# An antibody Fv against a DUF2171 domain

An arginine in a surface loop, directly after a proline, marks this site on a DUF2171 domain-containing protein from the Terrabacteria group. All structures and binding outcomes here come from computation, and none from experiment.

Target: MFDDETPVAWQAVPRHAPVVASDGTEIGTAESILGDEAEDIFHGVAVKLSDDGKTVEIAAARIKKMTKQHIVTDLTPDDAKVLPLYRAS

Starting Fv: VH: EVQLVESGGGLVQPGGSLRLSCVASGFTFSNYEMNWVRQAPGKGLEWLSYISPEGTRIYYADSVKGRFTISRDNAKNSMYLQMNSLRAEDTAVYYCVREDLLRDGYLNTWHMASWGQGTLVTVSS VL: DIVMTQSPLSLPVTPGEPASISCRSSQSLLSDIGNELDWYLQKPGQSPQLLIYLVSNRFSGVPDRFSGSGSGTDFTLKISRVEAEDVGVYYCMQQLGDPTFGQGTRLEIK

In silico complex, binder last:
Amino acid sequence: MFDDETPVAWQAVPRHAPVVASDGTEIGTAESILGDEAEDIFHGVAVKLSDDGKTVEIAAARIKKMTKQHIVTDLTPDDAKVLPLYRAS
Amino acid sequence: EVQLVESGGGLVQPGGSLRLSCVASGFTFSNYEMNWVRQAPGKGLEWLSYISPEGTRIYYADSVKGRFTISRDNAKNSMYLQMNSLRAEDTAVYYCVREDLLRDGYLNTWHMASWGQGTLVTVSS
Amino acid sequence: DIVMTQSPLSLPVTPGEPASISCRSSQSLLSDIGNELDWYLQKPGQSPQLLIYLVSNRFSGVPDRFSGSGSGTDFTLKISRVEAEDVGVYYCMQQLGDPTFGQGTRLEIK
Repeated sequence: MFDDETPVAWQAVPRHAPVVASDGTEIGTAESILGDEAEDIFHGVAVKLSDDGKTVEIAAARIKKMTKQHIVTDLTPDDAKVLPLYRAS
Repeated sequence: EVQLVESGGGLVQPGGSLRLSCVASGFTFSNYEMNWVRQAPGKGLEWLSYISPEGTRIYYADSVKGRFTISRDNAKNSMYLQMNSLRAEDTAVYYCVREDLLRDGYLNTWHMASWGQGTLVTVSS
Repeated sequence: DIVMTQSPLSLPVTPGEPASISCRSSQSLLSDIGNELDWYLQKPGQSPQLLIYLVSNRFSGVPDRFSGSGSGTDFTLKISRVEAEDVGVYYCMQQLGDPTFGQGTRLEIK
């Protein structure tokens, strides 16, 4: 999926990157990247869901691929509906 | 050293057109999203447009939507602003701006942190 | 668009004394990632430079005499001891929606 796009490390993911489910359905957009560059640790992405505007956290383990244009997850569209809510402290 | 150099500004009549260029150096241009921001003489700052690293996501301020077109050519390390149907209120210094991903603990967000020197556009009859 | 209102618009300061600049937004800037408010300085004859991002984080190279605070609709930039190099126009900016800037606060040495 999106094999013609340039893969990127998490530090190069752009603002508003669309986040897609395993079937290619857009589930939301990246609002922030969660990670620690000094320790080279990627934790995941805070995603604003298209359906209801709620922000959820998608853990790094669920992210299959990041490109200059997309964040690809292994989630089904139904999985996205039960993800934990995210709010920065 | 990150450098952004705008060019193409000048004097143009109302209703005319002008194309601005921004040439980038000192970083991998194709990895970065870019913006245009302008400043009328003696006035504040106005964001105009955004373009994603591959040019697939583009946004415009309402004040320029339909008249201005942002584009990029990553092979030339360049971003452009095509300005059509120019008006007197478009008179400004135009800045090329790179977004940087900046950290706050584990939170990383995008901010307009690298600015060119600007190019002056004067729209006058 | 979200309207950003700064006060004062002109701020003469004696060197070594503190300065405070207020920024108010027409709606809350609090999102799930925090308050989306940045501060910029434009020194005379220069391009704008980022000072503070997400309310209170100093950008690289910004002295610790600069601090930011606030939440929701009310935000403040403080300079604990003004130096001659701090002269310029200060802008707040929001990124909750399409970016918009305050009208600017001109800081001058009197």

Numbering is sequential along each chain. Antibody residues are labelled heavy or light, and all others belong to the target.

At the start, heavy E99 formed a salt bridge with R15, while the rest of CDR-H3 ran along the S32–G35 strand. CDR-H1 and CDR-H2 met K68 and Q69, and light D32 reached T55. Each mutant was compared with the incumbent, the best design up to that point.

## Around the R15 loop

The first mutant was heavy W110Y/light I33P. The tryptophan had lain against V13–R15 and E31–I33, and the isoleucine against E31. Against the incumbent, this pair likely lost on binding. Tyrosine kept the hydrogen bond to the V13 backbone but no longer covered E31 or S32, and the proline shifted to Y86. The smaller ring probably bridged loop and strand less well.

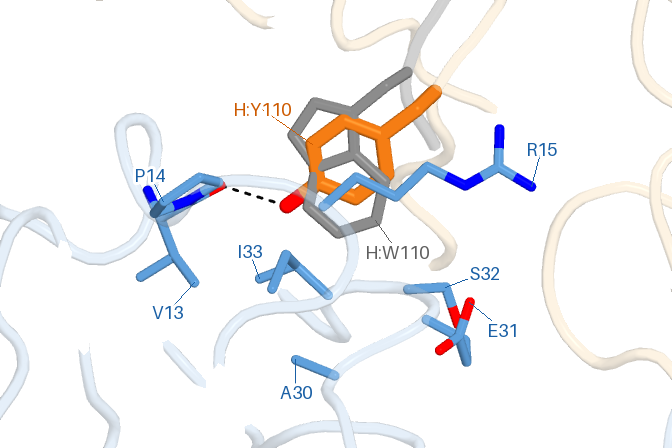
Heavy W110Y beside target V13–R15 and A30–I33, with the old side chain gray, the new one orange and target residues blue. Here and below, any dashes link polar atoms that lie close in one sampled model; a bond that most other predictions lack is treated as absent in the text.

In heavy E33D/R57Y/R103S, the glutamate had bonded to the R15 backbone, heavy R57 had touched H16 and P18, and heavy R103 had paired with D36. Predicted binding went up, and this became the incumbent. Aspartate kept the backbone bond, tyrosine packed on P18, and serine hydrogen-bonded to E37. Aromatic rings suit proline, though no single mutation could be credited.

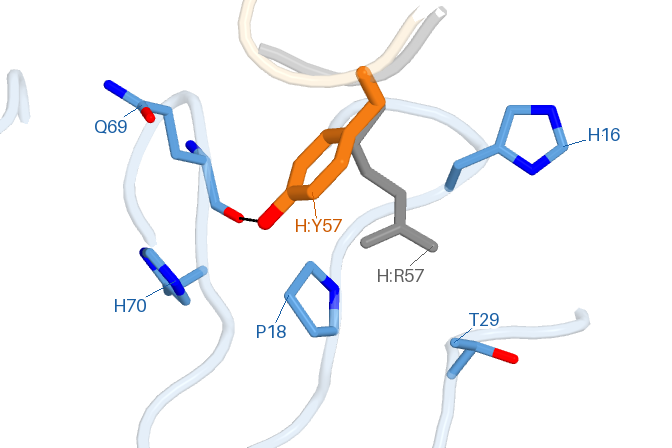
Heavy R57Y near target H16, P18 and Q69.

Heavy S30A/D33Y/L101N changed a hydrogen-bond partner of K68, the aspartate at R15, and a leucine resting on Q11 and I33. These mutations strongly disfavored modelled binding. No reliable complex emerged, leaving the cause unresolved.

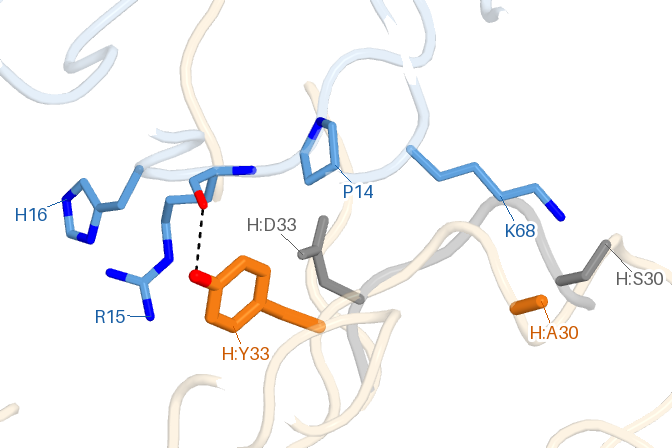
Heavy D33Y and S30A near target P14, R15 and K68.

Heavy S30N/Y50A/L101I revisited that serine and leucine, along with a tyrosine lying against H16. The verdict was reduced predicted binding. Asparagine still bonded to K68, but alanine made no lasting contact and isoleucine traded I33 for A12. Lost packing was a plausible cause.

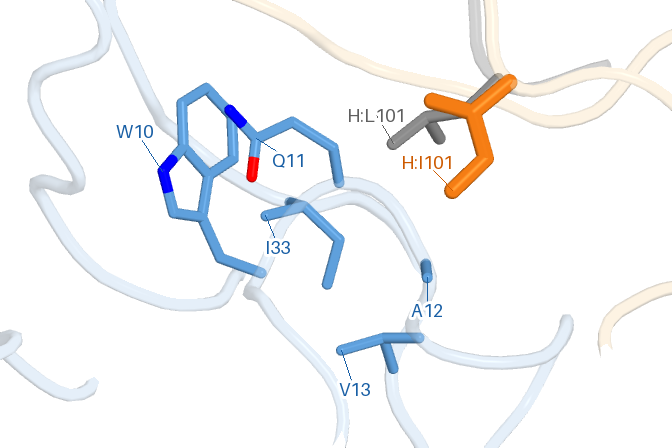
Heavy L101I near target Q11, A12 and I33.

Heavy D33Y/E99T/L107I replaced two acids facing R15 and a leucine on S32. With these mutations, binding was likely to be poorer. Isoleucine moved to A88, and threonine only grazed R15, making the missing salt bridge the leading suspect. Tyrosine preserved the aspartate's contacts, so heavy D33Y alone probably did not explain the earlier failure to form a complex.

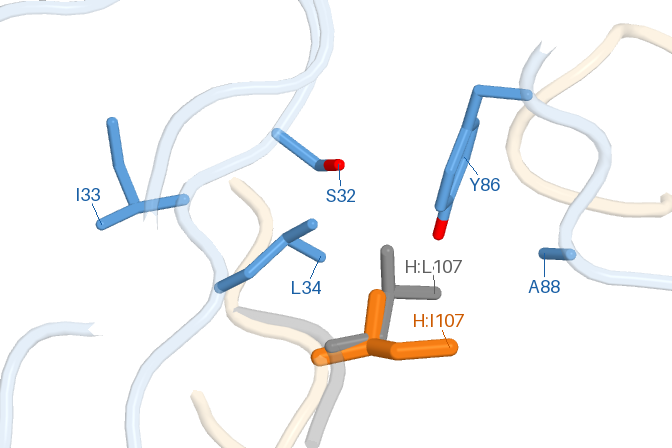
Heavy L107I near target S32, Y86 and A88.

## CDR-H3 and its neighbors

Next came heavy L101S/T109R, at the leucine on Q11 and I33 and a threonine on S32. It hurt computed binding. Arginine packed on E31 and S32 and bonded to the E31 backbone, but serine scarcely reached Q11. The new contacts apparently did not repay the loss of hydrophobic cover.

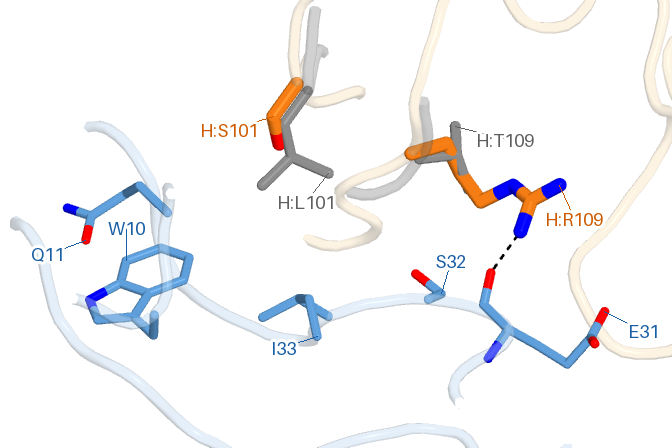
Heavy T109R and L101S near target Q11 and E31–I33.

Heavy Y57R/S103K/W110Y altered the contacts with P18, E37 and the R15 loop, respectively. Against the incumbent, it likely lost by a wide margin. Arginine merely brushed its surroundings, lysine found no stable partner, and the new tyrosine let go of S32 and I33. As in the first mutant, the smaller ring seemed unable to span the site.

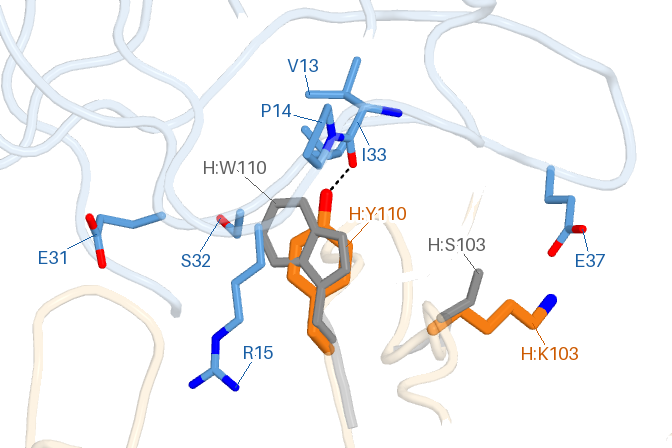
Heavy W110Y and S103K near target V13–R15, E31–I33 and E37.

Heavy N31D/E99D/L101W changed an asparagine bonded to K68, the glutamate paired with R15, and the leucine on Q11 and I33. Predicted binding went down. The aspartates formed salt bridges with K68 and R15, and tryptophan added packing on W10. These favorable-looking contacts did not explain the result.

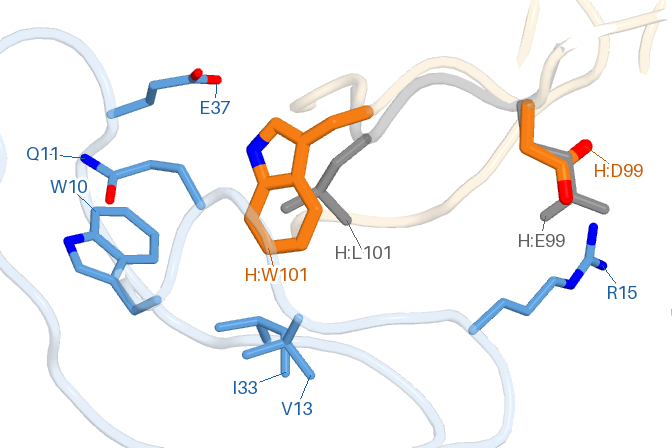
Heavy L101W and E99D near target W10, Q11, R15 and I33.

## The S32–G35 strand edge

In heavy Y106F/N108D, the tyrosine had packed on H43 and paired backbones with G35. The asparagine had paired backbones with I33, its side chain also bonding to the I33 and G35 main chain. The mutations strongly disfavored modelled binding, and no dependable pose was found. Aspartate cannot donate hydrogen bonds as an amide does, and its charge may have been costly against the strand.

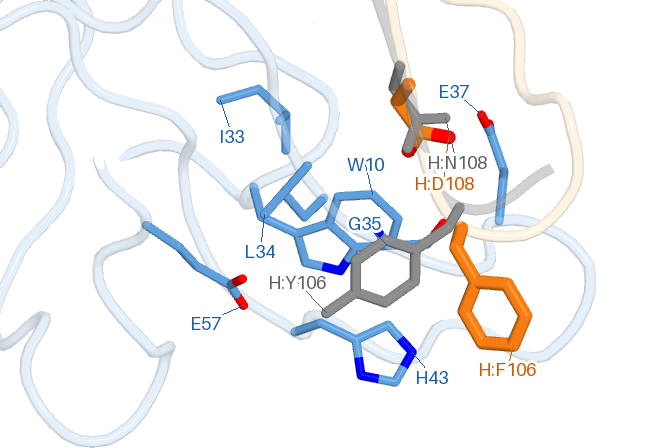
Heavy N108D and Y106F near target I33, G35 and H43.

Heavy S103L/G105R/N108K replaced the serine bonded to E37, a glycine skimming G35, and the same asparagine. The verdict was greatly reduced predicted binding, again without a credible pose. Charge at heavy 108 was suspect once more, although losing a flexible glycine could also have distorted the loop.

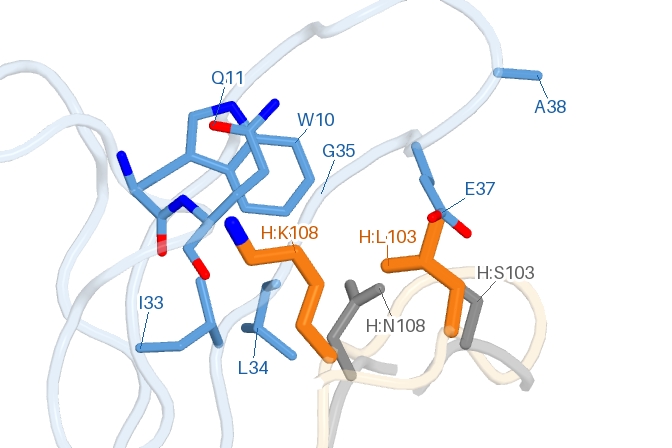
Heavy N108K and S103L, laid onto the earlier design's pose, near target I33, G35 and E37.

Heavy E54L/Y106M changed a glutamate salt-bridged to K68 and the tyrosine on H43. With this pair, binding was likely to be better, and it became the incumbent. Leucine still packed on K68 and Q69, while methionine kept the backbone pairing and spread across G35, D36 and H43. Exposed salt bridges often contribute little, so broader packing may have outweighed this one.

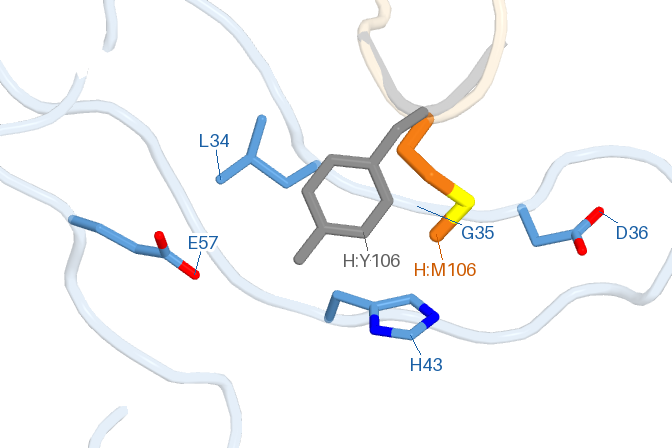
Heavy Y106M near target G35, D36 and H43.

Then came heavy L54Q/L107H/N108M, at the leucine on K68 and Q69, the leucine on S32, and the asparagine, which now also touched W10. It badly hurt computed binding. Glutamine kept its packing, but histidine made only glancing contacts. Methionine packed on W10, I33 and E37 without the amide's hydrogen bonds, and heavy M106 slipped off G35. A poorer fit along the strand was a possible reason.

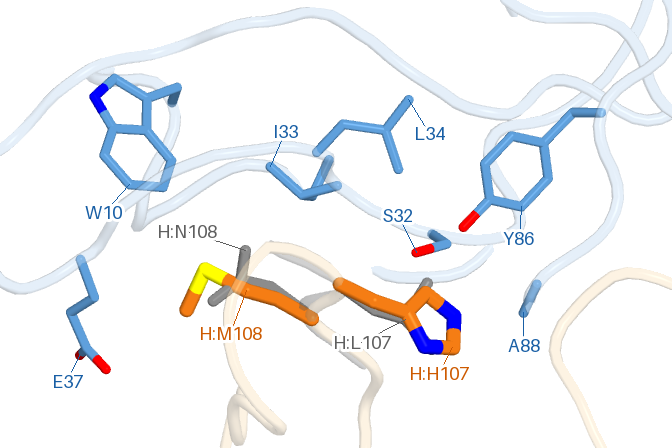
Heavy N108M and L107H near target W10, S32, I33 and E37.

Heavy N31K/M106T/L107V altered the hydrogen bond to K68, the packing across G35, D36 and H43, and the contact with S32. Against the incumbent, it likely lost heavily. Lysine gave up K68, perhaps through charge repulsion, and valine shifted to L34. Threonine kept only the backbone pairing, seemingly too short to reach farther.

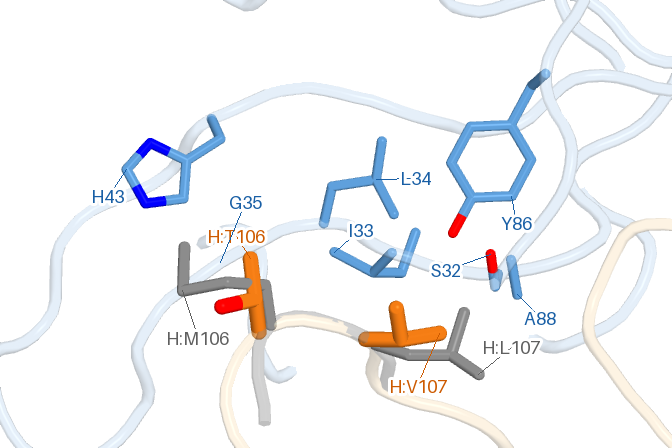
Heavy M106T and L107V near target S32, L34, G35 and H43.

Heavy D104H/M106R/N108I changed an aspartate with no stable target contact, plus the methionine and asparagine on the strand edge. Predicted binding went up, and the mutant became the incumbent. Histidine stayed uninvolved, arginine formed a salt bridge with E57, and isoleucine packed on W10, I33, G35 and E37. Both backbone pairings survived. The amide was therefore dispensable in this combination, and branched isoleucine, which favors extended backbones, may have fitted better than methionine.

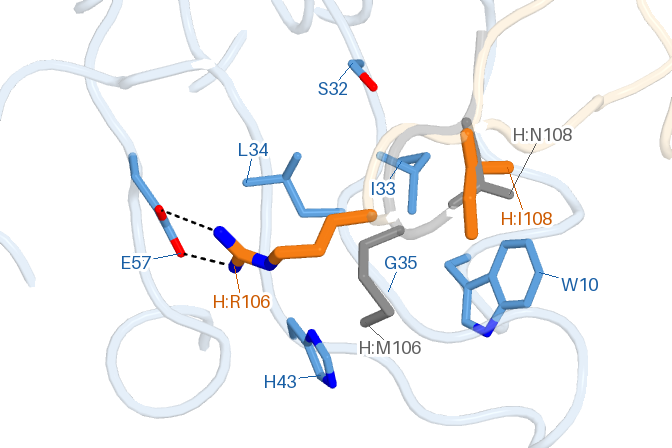
Heavy N108I and M106R near target W10, I33, G35 and E57.

## CDR-H2 and the flanks of the site

In heavy S52E/Y57L/T109Y, the serine had grazed P14, the tyrosine had packed on P18 and Q69 and bonded to the Q69 backbone, and the threonine had rested on S32. The mutations strongly disfavored modelled binding. Glutamate found no partner, leucine moved to H16, and several contacts with K68 disappeared. The new tyrosine bonded to R15, but that probably could not offset the loosening of CDR-H2.

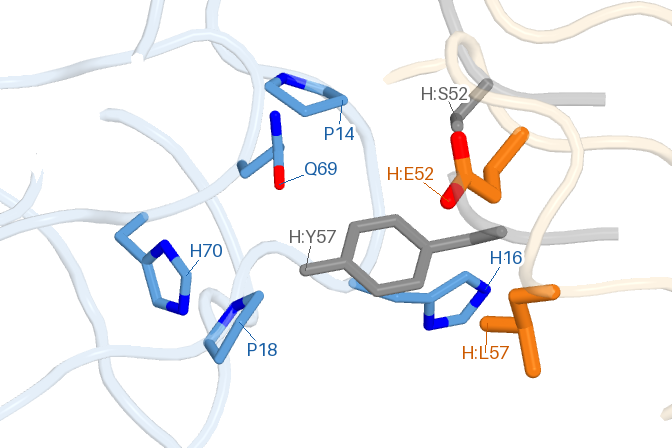
Heavy Y57L and S52E near target P14, H16, P18 and Q69.

Heavy Y50K/R106K replaced a tyrosine that only brushed P14 and R15, and the arginine paired with E57. The verdict was sharply reduced predicted binding, with no trustworthy pose. A lysine near R15 may have been repelled, or the shorter lysine at heavy 106 may have missed E57.

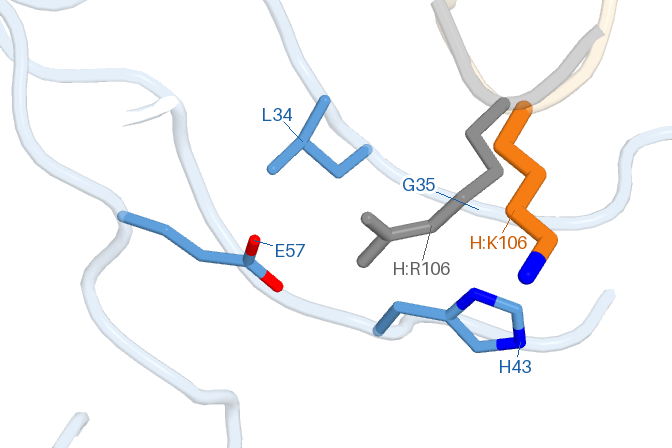
Heavy R106K, laid onto the earlier design's pose, near target G35, H43 and E57.

Heavy D33E/T56S/R106Y changed the aspartate bonded to the R15 backbone, a threonine on Q69, and the arginine at E57. With these mutations, binding was likely to be far poorer. Glutamate kept the backbone bond, while serine still bonded to Q69 but lost its packing. Tyrosine returned to H43, and forfeiting the E57 salt bridge plausibly cost the most.

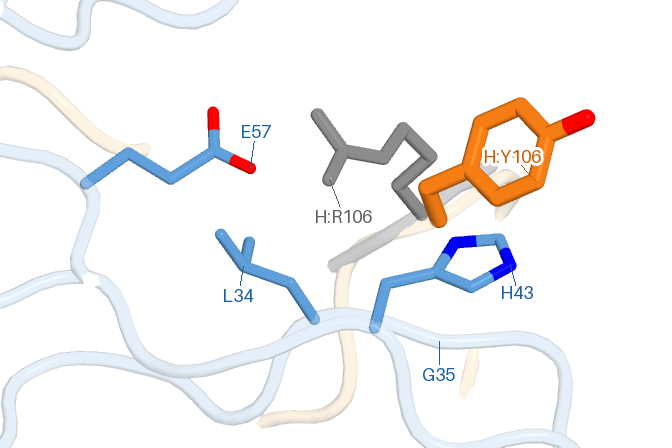
Heavy R106Y near target G35, H43 and E57.

## The interface as a whole

The best design was the heavy D104H/M106R/N108I mutant. Relative to the start it carried heavy E33D/E54L/R57Y/R103S/D104H/Y106R/N108I, with the light chain unchanged. Its interface was modelled confidently, and its predicted binding was far better than the start's.

Final Fv: VH: EVQLVESGGGLVQPGGSLRLSCVASGFTFSNYDMNWVRQAPGKGLEWLSYISPLGTYIYYADSVKGRFTISRDNAKNSMYLQMNSLRAEDTAVYYCVREDLLSHGRLITWHMASWGQGTLVTVSS VL: DIVMTQSPLSLPVTPGEPASISCRSSQSLLSDIGNELDWYLQKPGQSPQLLIYLVSNRFSGVPDRFSGSGSGTDFTLKISRVEAEDVGVYYCMQQLGDPTFGQGTRLEIK

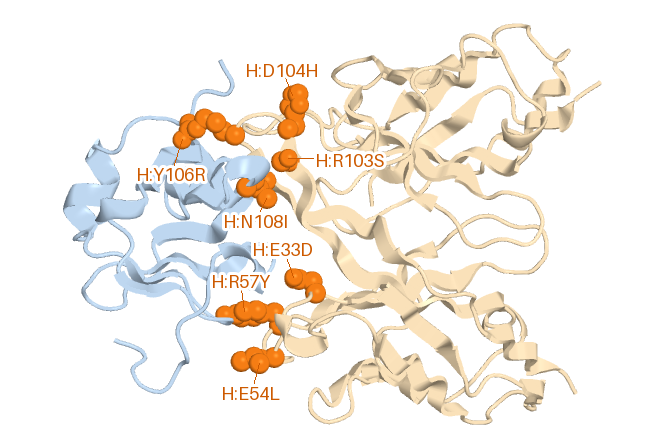
The final complex, with the target pale blue, the antibody pale orange and side chains that differ from the start as orange spheres.

Because mutations always came in groups, preferences at single positions remained inferences. At the R15 loop, the predictions favored glutamate at heavy 99, an acid at heavy 33 and tryptophan at heavy 110. Along the strand, they favored backbone pairing with I33 and G35, isoleucine at heavy 108, and arginine at heavy 106 reaching E57. On the flanks, they favored leucines at heavy 54, 101 and 107, tyrosine at heavy 57 against P18 and Q69, serine at heavy 103 for E37, and neutral hydrogen-bonding side chains at heavy 30 and 31 for K68.

The predictions argued against charge at heavy 108, lysine near R15 or K68, a smaller ring at heavy 110, and short polar replacements for the packing residues at heavy 101 and 106.